Biochemist: The target is pyrimidine/purine nucleoside phosphorylase from Betaproteobacteria, with this sequence: MSITEKIDGIAVATKANVYFDGKCVSHGIQFADGTKKSVGVILPATLTFNTGAPEVMEGVAGSCRVRLKGPDGEPGEWKTYGAGQSFDVPGNSSFDIEVSGEPYHYICHFG

The starting nanobody is: EVQLVESGGGLVQAGGSLRLSCVASGITVSDHNMAWYRQPPGNERDWVATIDAFGASYADSVKGRFTVSRDNAKNTLYLQMNSLEPEDTATYYCWDQQSQIWGQGTLVTVSS

Modelled complex:
């Protein structure tokens, strides 16, 4: 329900991760205990991401719709997520994300 | 035109070691979050290890046995695999997160 507006006490990789010719940009961050996350933005686009480790995408601003790869390898149903909402992505999988209008801002939790 | 080319696979006895290489072109390996995946025969592709600006992360099944590293001068990602088990038999793929490009894979067979 609450929206994360800032994160304190972290190291930030100052070189950004740039995806899809700039449609998605993120910075890796690391907490004192070694936990890694990223903070990013997706501009209006429809993109496909592949996952290694399981992820939780926490919405900070804007909205998107997402469909995960289903058990048979086919895309699932589109679901909408906005600020303060999170969605889980399984590891060893992929998802499509569509952002329309305003940019979608997020925190990605790994593991 | 990003390309990732894996090599170093082969047949090895259980308990043995192999080092896989992934030579990249079209990207700078040190600037990207990169990973190794593997696909056992007849199974789905599984995550093995990731390397990024903060270091390496590993799947539980390979922790302590596998080490991911990179050589920036050669623009190459490595996977050092020690104490190999038959369950490690798979085609190993190099993956670049930012470009979303996969290599073609290199086969590792671990015999008992």
């Amino acid at each position: 329900m609450s929206i994360t507006e800032k994160i304190d006490g972290i190291a930030v990789a100052t070189k950004a991760n740039v995806y899809f010719d700039g449609k998605c940009v993120s910075h890796g961050i690391q907490f004192a205990d070694g936990t890694k996350k990223s903070v990013g933005v997706i501009l209006p686009a429809t993109l496909t991401f592949n996952t290694g480790a399981p992820e939780v995408m926490e919405g900070v601003a804007g909205s998107c719709r997402v469909r995960l790869k289903g058990p048979d390898g086919e895309p699932g149903e589109w679901k909408t997520y906005g600020a303060g909402q999170s969605f889980d992505v399984p590891g060893n999988s992929s998802f499509d994300i569509e952002v329309s209008g305003e940019p979608y801002h997020y925190i990605c939790h790994f593991g | 035109e990003v390309q990732l080319v894996e090599s170093g696979g082969g047949l090895v006895q259980a308990g043995g070691s192999l080092r896989l290489s992934c030579v990249a072109s079209g990207i700078t390996v040190s600037d990207h979050n990169m990973a190794w995946y593997r696909q056992p025969p007849g199974n789905e592709r599984d995550w093995v290890a990731t390397i990024d600006a903060f270091g390496a992360s590993y799947a539980d099944s390979v922790k302590g046995r596998f080490t991911v590293s990179r050589d920036n001068a050669k623009n190459t990602l490595y996977l050092q695999m020690n104490s190999l088990e038959p369950e490690d038999t798979a085609t190993y793929y190099c993956w670049d997160q930012q470009s979303q490009i996969w290599g073609q894979g290199t086969l590792v067979t671990v015999s008992s």

Structural biologist: The structures are computed, so every effect on binding is a prediction rather than a measurement.

Biochemist: Numbering each chain sequentially, what does changing the binder's Ser57 to Thr in CDR2 do?

Structural biologist: Predicted binding is unchanged. Serine only grazes target Lys36, and threonine hydrogen-bonds to it without evident benefit. The starting design remains the current lead.

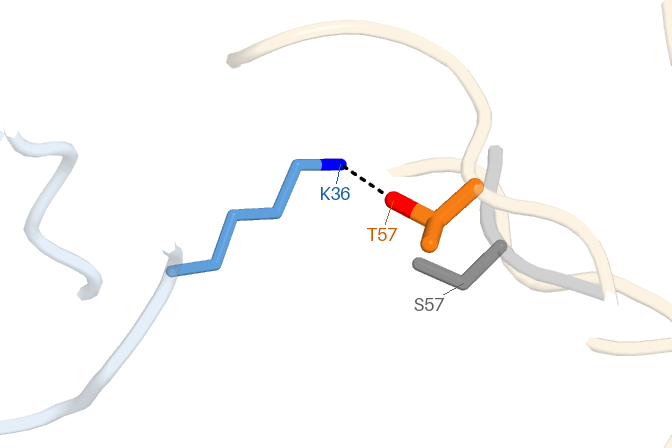
Ser57 to Thr beside target Lys36, with the old side chain gray, the new one orange and target residues blue. Here and below, any dashes link polar atoms that lie close in one sampled model; the discussion ignores those that don't recur across predictions.

Biochemist: What about Ala53 to Asn, also in CDR2?

Structural biologist: It is predicted to be tolerated, but is not kept. Asparagine rests against target Ala13, which alanine hardly reaches, and binder Arg45 meets target Asn92, for no net gain.

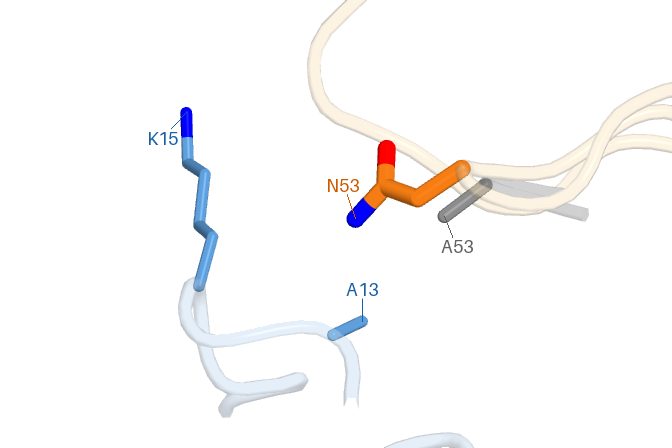
Ala53 to Asn near target Ala13 and Lys15.

Biochemist: And Gly55 to Ser in that loop?

Structural biologist: Predicted affinity holds steady, so glycine stays. Its backbone hydrogen-bonds to target Lys36, and serine bonds to the same residue, apparently an even trade.

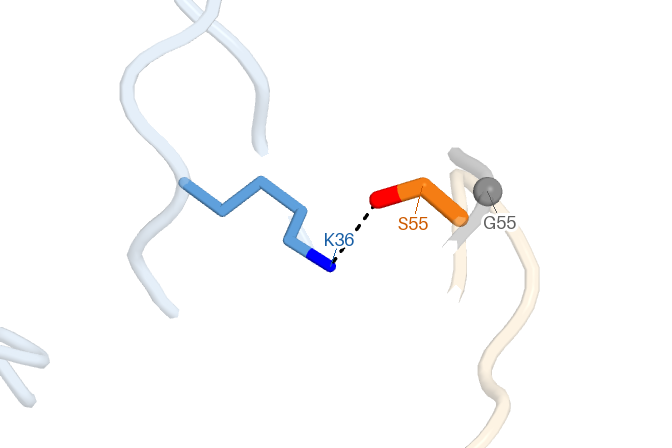
Gly55 to Ser beside target Lys36.

Biochemist: Between those two, what does Phe54 to Ile do?

Structural biologist: Predicted binding is weaker. The ring lies across target Ala11, Val12, Ala13, Gly28, Ile29, Gln30 and Lys36. Isoleucine loses Ala11 through Ala13, probably because its compact, branched shape fits this broad patch poorly. Binder Asp52 also loses its salt bridge to target Lys36. Phenylalanine stays.

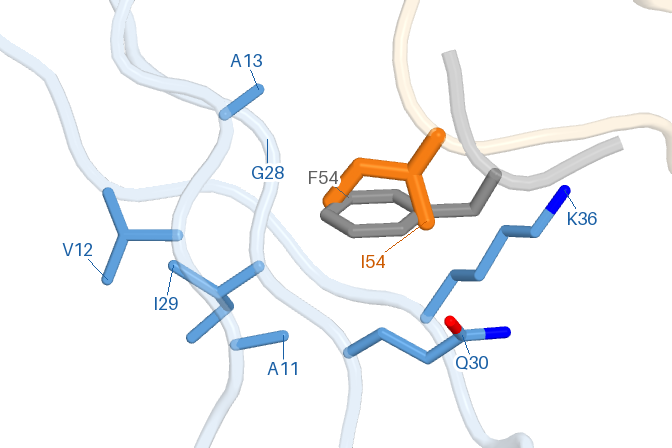
Phe54 to Ile among target Ala11 to Ala13, Gly28 to Gln30 and Lys36.

Biochemist: How does Asp31 to Asn in CDR1 fare?

Structural biologist: This mutant is predicted to be tolerated, and the current lead stands. Both residues lie against target Lys15, and asparagine adds a hydrogen bond, so the negative charge seems dispensable.

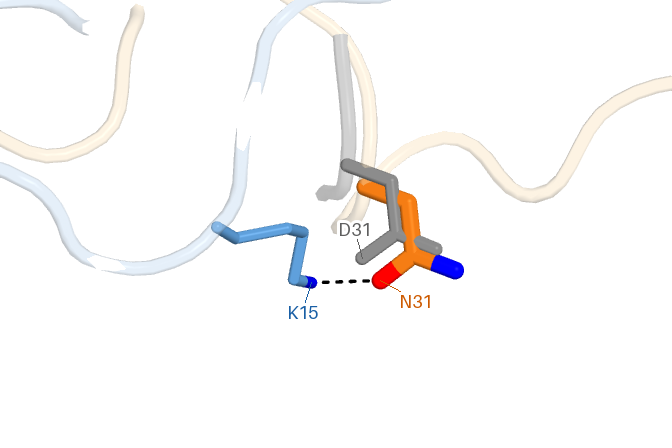
Asp31 to Asn beside target Lys15.

Biochemist: What happens with Phe54 to Tyr?

Structural biologist: Predicted affinity rises, making this the current lead. Tyrosine gives up packing against target Ala11 and Val12 but hydrogen-bonds to the backbone of Ala11 and Ala13, presumably through its hydroxyl. Binder Asn33 gains a hydrogen bond to target Tyr19, and binder Glu44 a salt bridge to target Lys69, while binder Tyr37, Gln97 and Gln100 lose interactions. The benefit may therefore reflect a wider rearrangement.

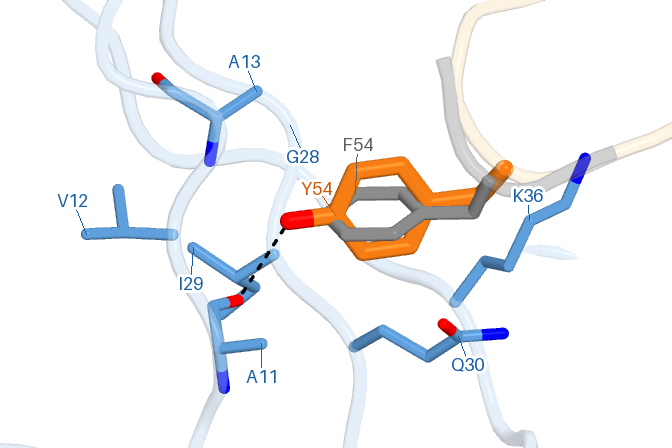
Phe54 to Tyr among target Ala11 to Ala13, Gly28 to Gln30 and Lys36.

Biochemist: And Asp52 to Glu in CDR2, together with Gln98 to Asn in CDR3?

Structural biologist: Predicted binding is improved, and both substitutions enter the current lead. The longer Glu52 forms a salt bridge to target Lys36, as aspartate does. The shorter Asn98 keeps the hydrogen bond to target Asn17 and contact with Tyr19, but releases Val18. Binder Tyr54 gains packing against target Ala11 and a bond to the Val12 backbone. CDR2 may sit better, though neither substitution can be credited alone.

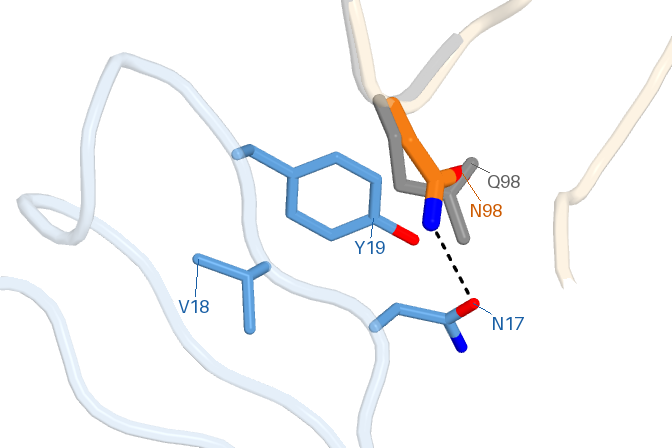
Gln98 to Asn near target Asn17, Val18 and Tyr19.

Biochemist: What does Gln97 to Trp do in CDR3?

Structural biologist: It is predicted to be damaging and is dropped. Glutamine leans on target Tyr19, whereas tryptophan lies against Asn50 and Thr51. Binder Trp95 loses its own contact with target Asn50, suggesting that the bulky rings compete for room.

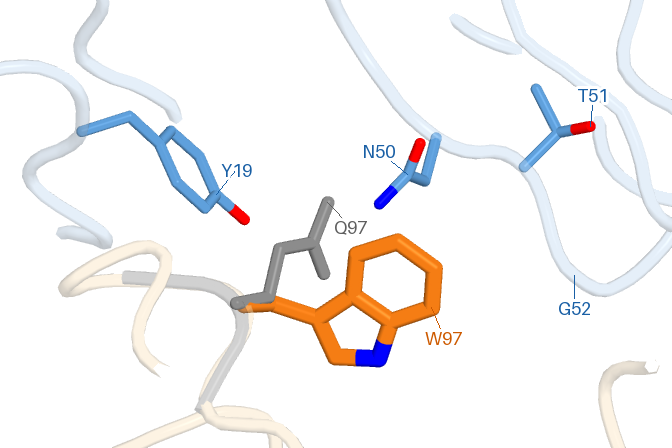
Gln97 to Trp near target Tyr19, Asn50, Thr51 and Gly52.

Biochemist: Suppose Gln97 to Trp comes with Trp95 to Asn in the same loop?

Structural biologist: Predicted affinity falls sharply, so neither is kept. Asn95 replaces packing against target Asn50 with a hydrogen bond, while Trp97 touches target Tyr19 and Asn50 and bonds to the latter backbone to backbone. However, binder Asn98 loses its bond to target Asn17, and CDR1 contacts reshuffle around target Lys15 and Tyr19. The new contacts apparently cannot offset the disruption.

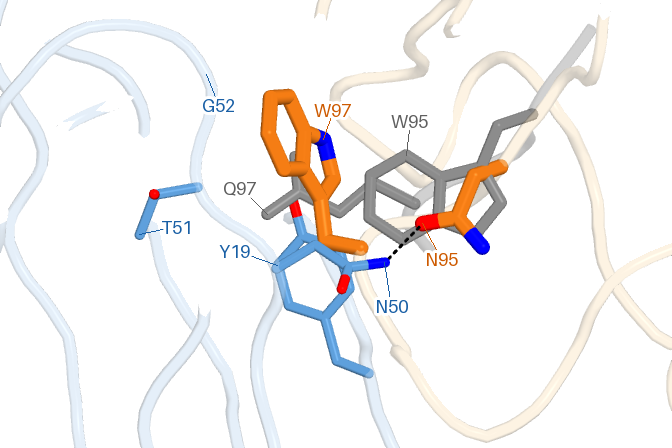
Gln97 to Trp and Trp95 to Asn near target Tyr19 and Asn50 to Gly52.

Biochemist: Back in CDR2, what about Gly55 to Thr with Ser57 to Trp?

Structural biologist: Predicted binding is reduced, and the pair is discarded. Both original residues just brush target Lys36. Thr55 settles against it, while Trp57 finds no stable partner. Binder Asn98 gains a bond to the target's Val18 backbone, but binder Tyr54 loses its hold on target Ala11 and Val12, perhaps because the added bulk shifts the loop.

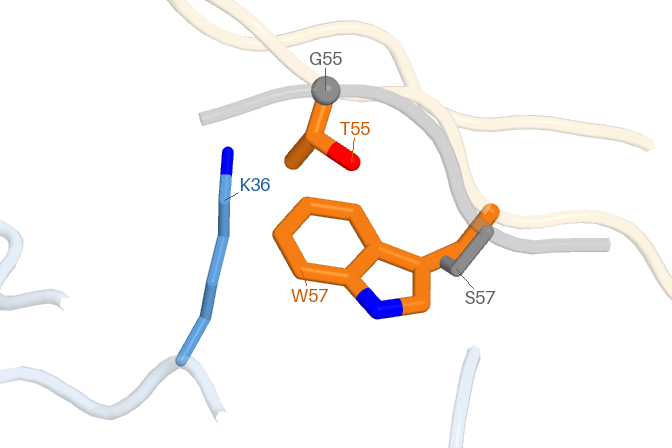
Gly55 to Thr and Ser57 to Trp near target Lys36.

Biochemist: And Glu52 to Tyr?

Structural biologist: Predicted binding is unchanged, so glutamate stays. The salt bridge to target Lys36 gives way to packing against Phe110. Binder Asn98 gains packing against target Asn17, while binder Tyr54 loses its bond to target Ala11. The salt bridge appears replaceable.

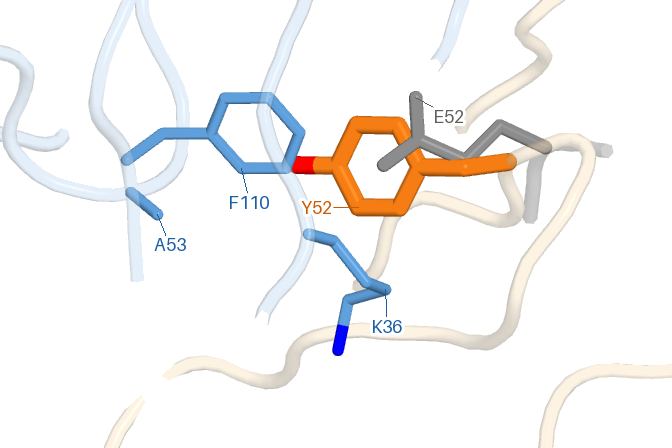
Glu52 to Tyr near target Lys36, Ala53 and Phe110.

Biochemist: How about Tyr54 to His with Ser57 to Lys?

Structural biologist: This mutant is predicted to be severely damaging and is rejected. It has no reliable modelled pose, so contacts cannot explain the result. Histidine may cover tyrosine's patch poorly, and lysine may repel target Lys36, but both ideas are conjecture.

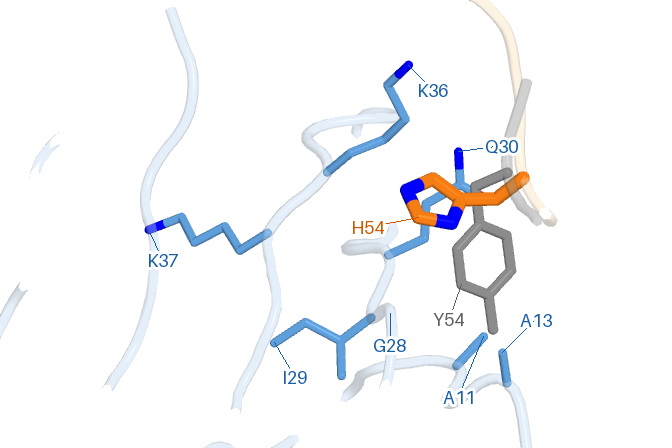
Tyr54 to His, overlaid on the earlier design's pose, near target Ala11, Ala13, Gly28 to Gln30, Lys36 and Lys37.

Biochemist: What does Tyr54 to Leu do?

Structural biologist: It is predicted to be tolerated, without displacing the current lead. Tyrosine's bonds to the target backbone disappear, as does binder Asn98's bond to target Asn17. Leucine still contacts target Ala13, Gly28, Ile29 and Lys36, and its backbone bonds to Lys36. A suitably shaped aliphatic side chain can apparently serve here.

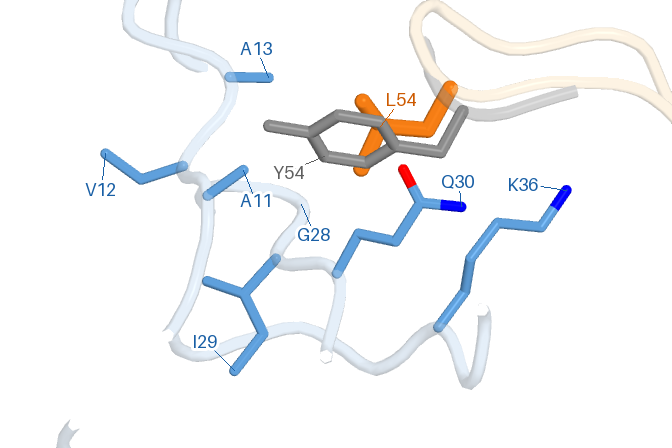
Tyr54 to Leu among target Ala11 to Ala13, Gly28 to Gln30 and Lys36.

Biochemist: And Asn33 to Phe in CDR1?

Structural biologist: Predicted affinity falls, so asparagine stays. Its hydrogen bond to target Tyr19 becomes ring packing, and binder Asn98 switches its bond from target Asn17 to the Val18 backbone. A small polar residue seems to suit this spot better.

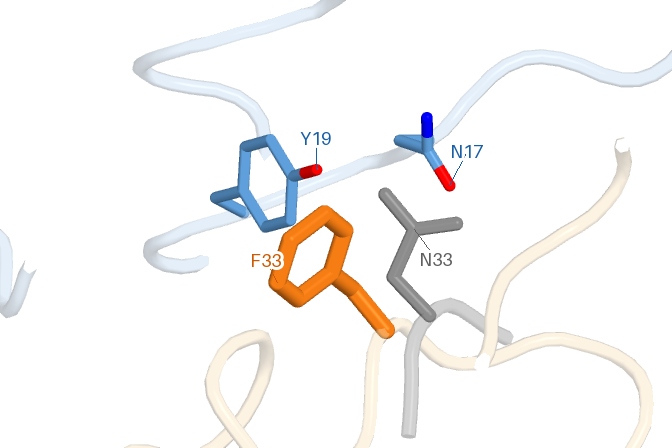
Asn33 to Phe near target Asn17 and Tyr19.

Biochemist: What about reverting Tyr54 to Phe?

Structural biologist: Predicted binding is stronger, and this mutant becomes the current lead. The bonds to the backbone of target Ala11 through Ala13 vanish, and binder Trp47 loses packing against target Asn92, but phenylalanine covers the whole patch, including Val12. With binder Glu52 and Asn98 present, the earlier preference for tyrosine reverses, although the contacts do not clearly show why.

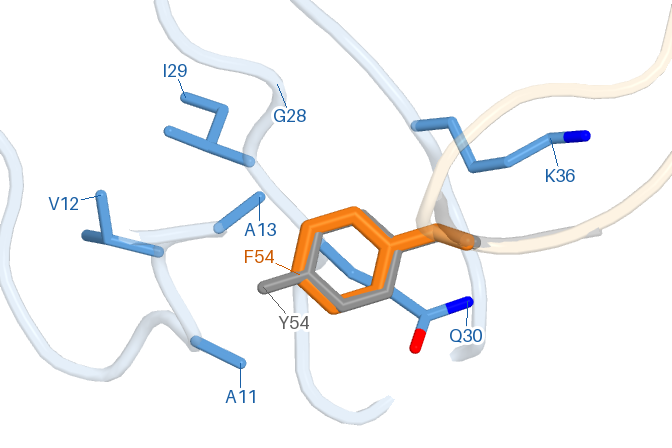
Tyr54 to Phe among target Ala11 to Ala13, Gly28 to Gln30 and Lys36.

Biochemist: And Ser57 to Thr combined with Ser99 to Thr in CDR3?

Structural biologist: Predicted affinity stays level, and neither is adopted. With either side chain, position 57 only skims target Lys36 and position 99 makes no lasting target contact.

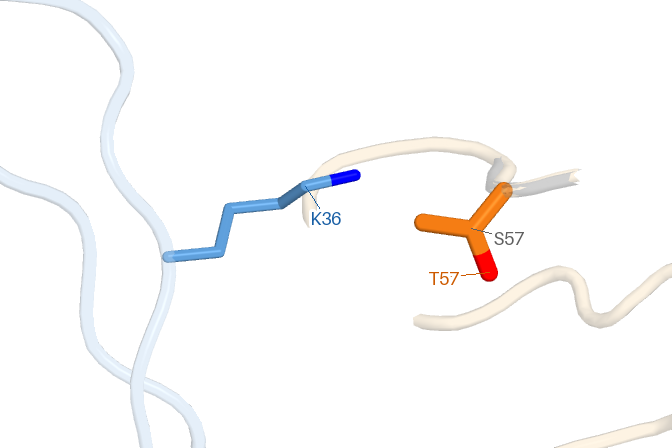
Ser57 to Thr beside target Lys36.

Biochemist: How does Phe54 to Ile fare with Gly55 to Leu?

Structural biologist: Predicted binding is much weaker, so the current lead stands. Isoleucine retains only target Ala13 from the ring's patch, while Leu55 takes over contact with Gly28. Binder Asn33 gains packing against target Tyr19, but binder Glu44 and Asn98 lose their bonds to target Lys69 and Asn17, respectively. Isoleucine alone is unfavorable in the starting design, and leucine may compound the problem.

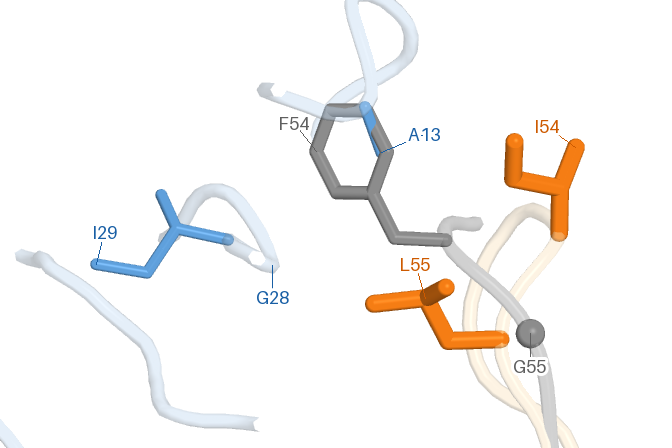
Phe54 to Ile and Gly55 to Leu near target Ala13, Gly28 and Ile29, with the old binder overlaid on the new pose.

Biochemist: What about Gln97 to Met?

Structural biologist: The substitution is predicted to be tolerated, but is not carried forward. Methionine keeps contact with target Tyr19 and also reaches Phe49. Its flexible chain probably fits more easily than tryptophan's ring.

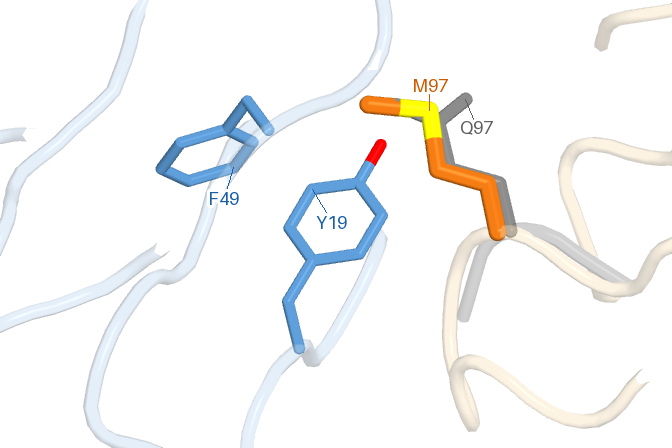
Gln97 to Met near target Tyr19 and Phe49.

Biochemist: Which design is best overall?

Structural biologist: The one with Asp52 to Glu and Gln98 to Asn, and Phe54 restored. Its predicted binding is much stronger than the starting design's, and its interface is modelled with confidence: EVQLVESGGGLVQAGGSLRLSCVASGITVSDHNMAWYRQPPGNERDWVATIEAFGASYADSVKGRFTVSRDNAKNTLYLQMNSLEPEDTATYYCWDQNSQIWGQGTLVTVSS

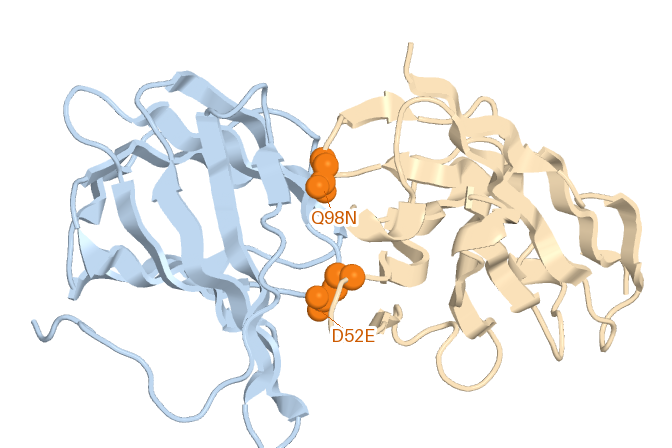
The final complex, with the target pale blue, the binder pale orange and the substituted Glu52 and Asn98 side chains as orange spheres.

Biochemist: So what does this target want from a binder?

Structural biologist: The predictions favor a broad hydrophobic side chain at binder position 54, covering target Ala11 to Ala13, Gly28 to Gln30 and Lys36. Phenylalanine does best alongside Glu52 and Asn98, with tyrosine and leucine behind it. Glu52 and Asn98 are favored as a pair, though the Glu52 salt bridge is not among the final contacts.

Around target Asn17 and Tyr19, they favor small hydrogen-bonding residues at binder positions 33 and 98, and flexible glutamine or methionine at 97. Binder Trp95 rests on target Asn50, and binder Asp31 pairs with target Lys15. The framework takes part too, with Glu44 bridging to target Lys69 and Trp47 covering target Gly52 and Ala53.

They disfavor isoleucine at 54, phenylalanine at 33 and tryptophan at 97. Larger residues at 55 and 57 deserve caution, though that evidence comes only from paired substitutions. An extra hydrogen bond or contact often leaves predicted affinity unchanged, so judge each substitution by what happens across the whole interface.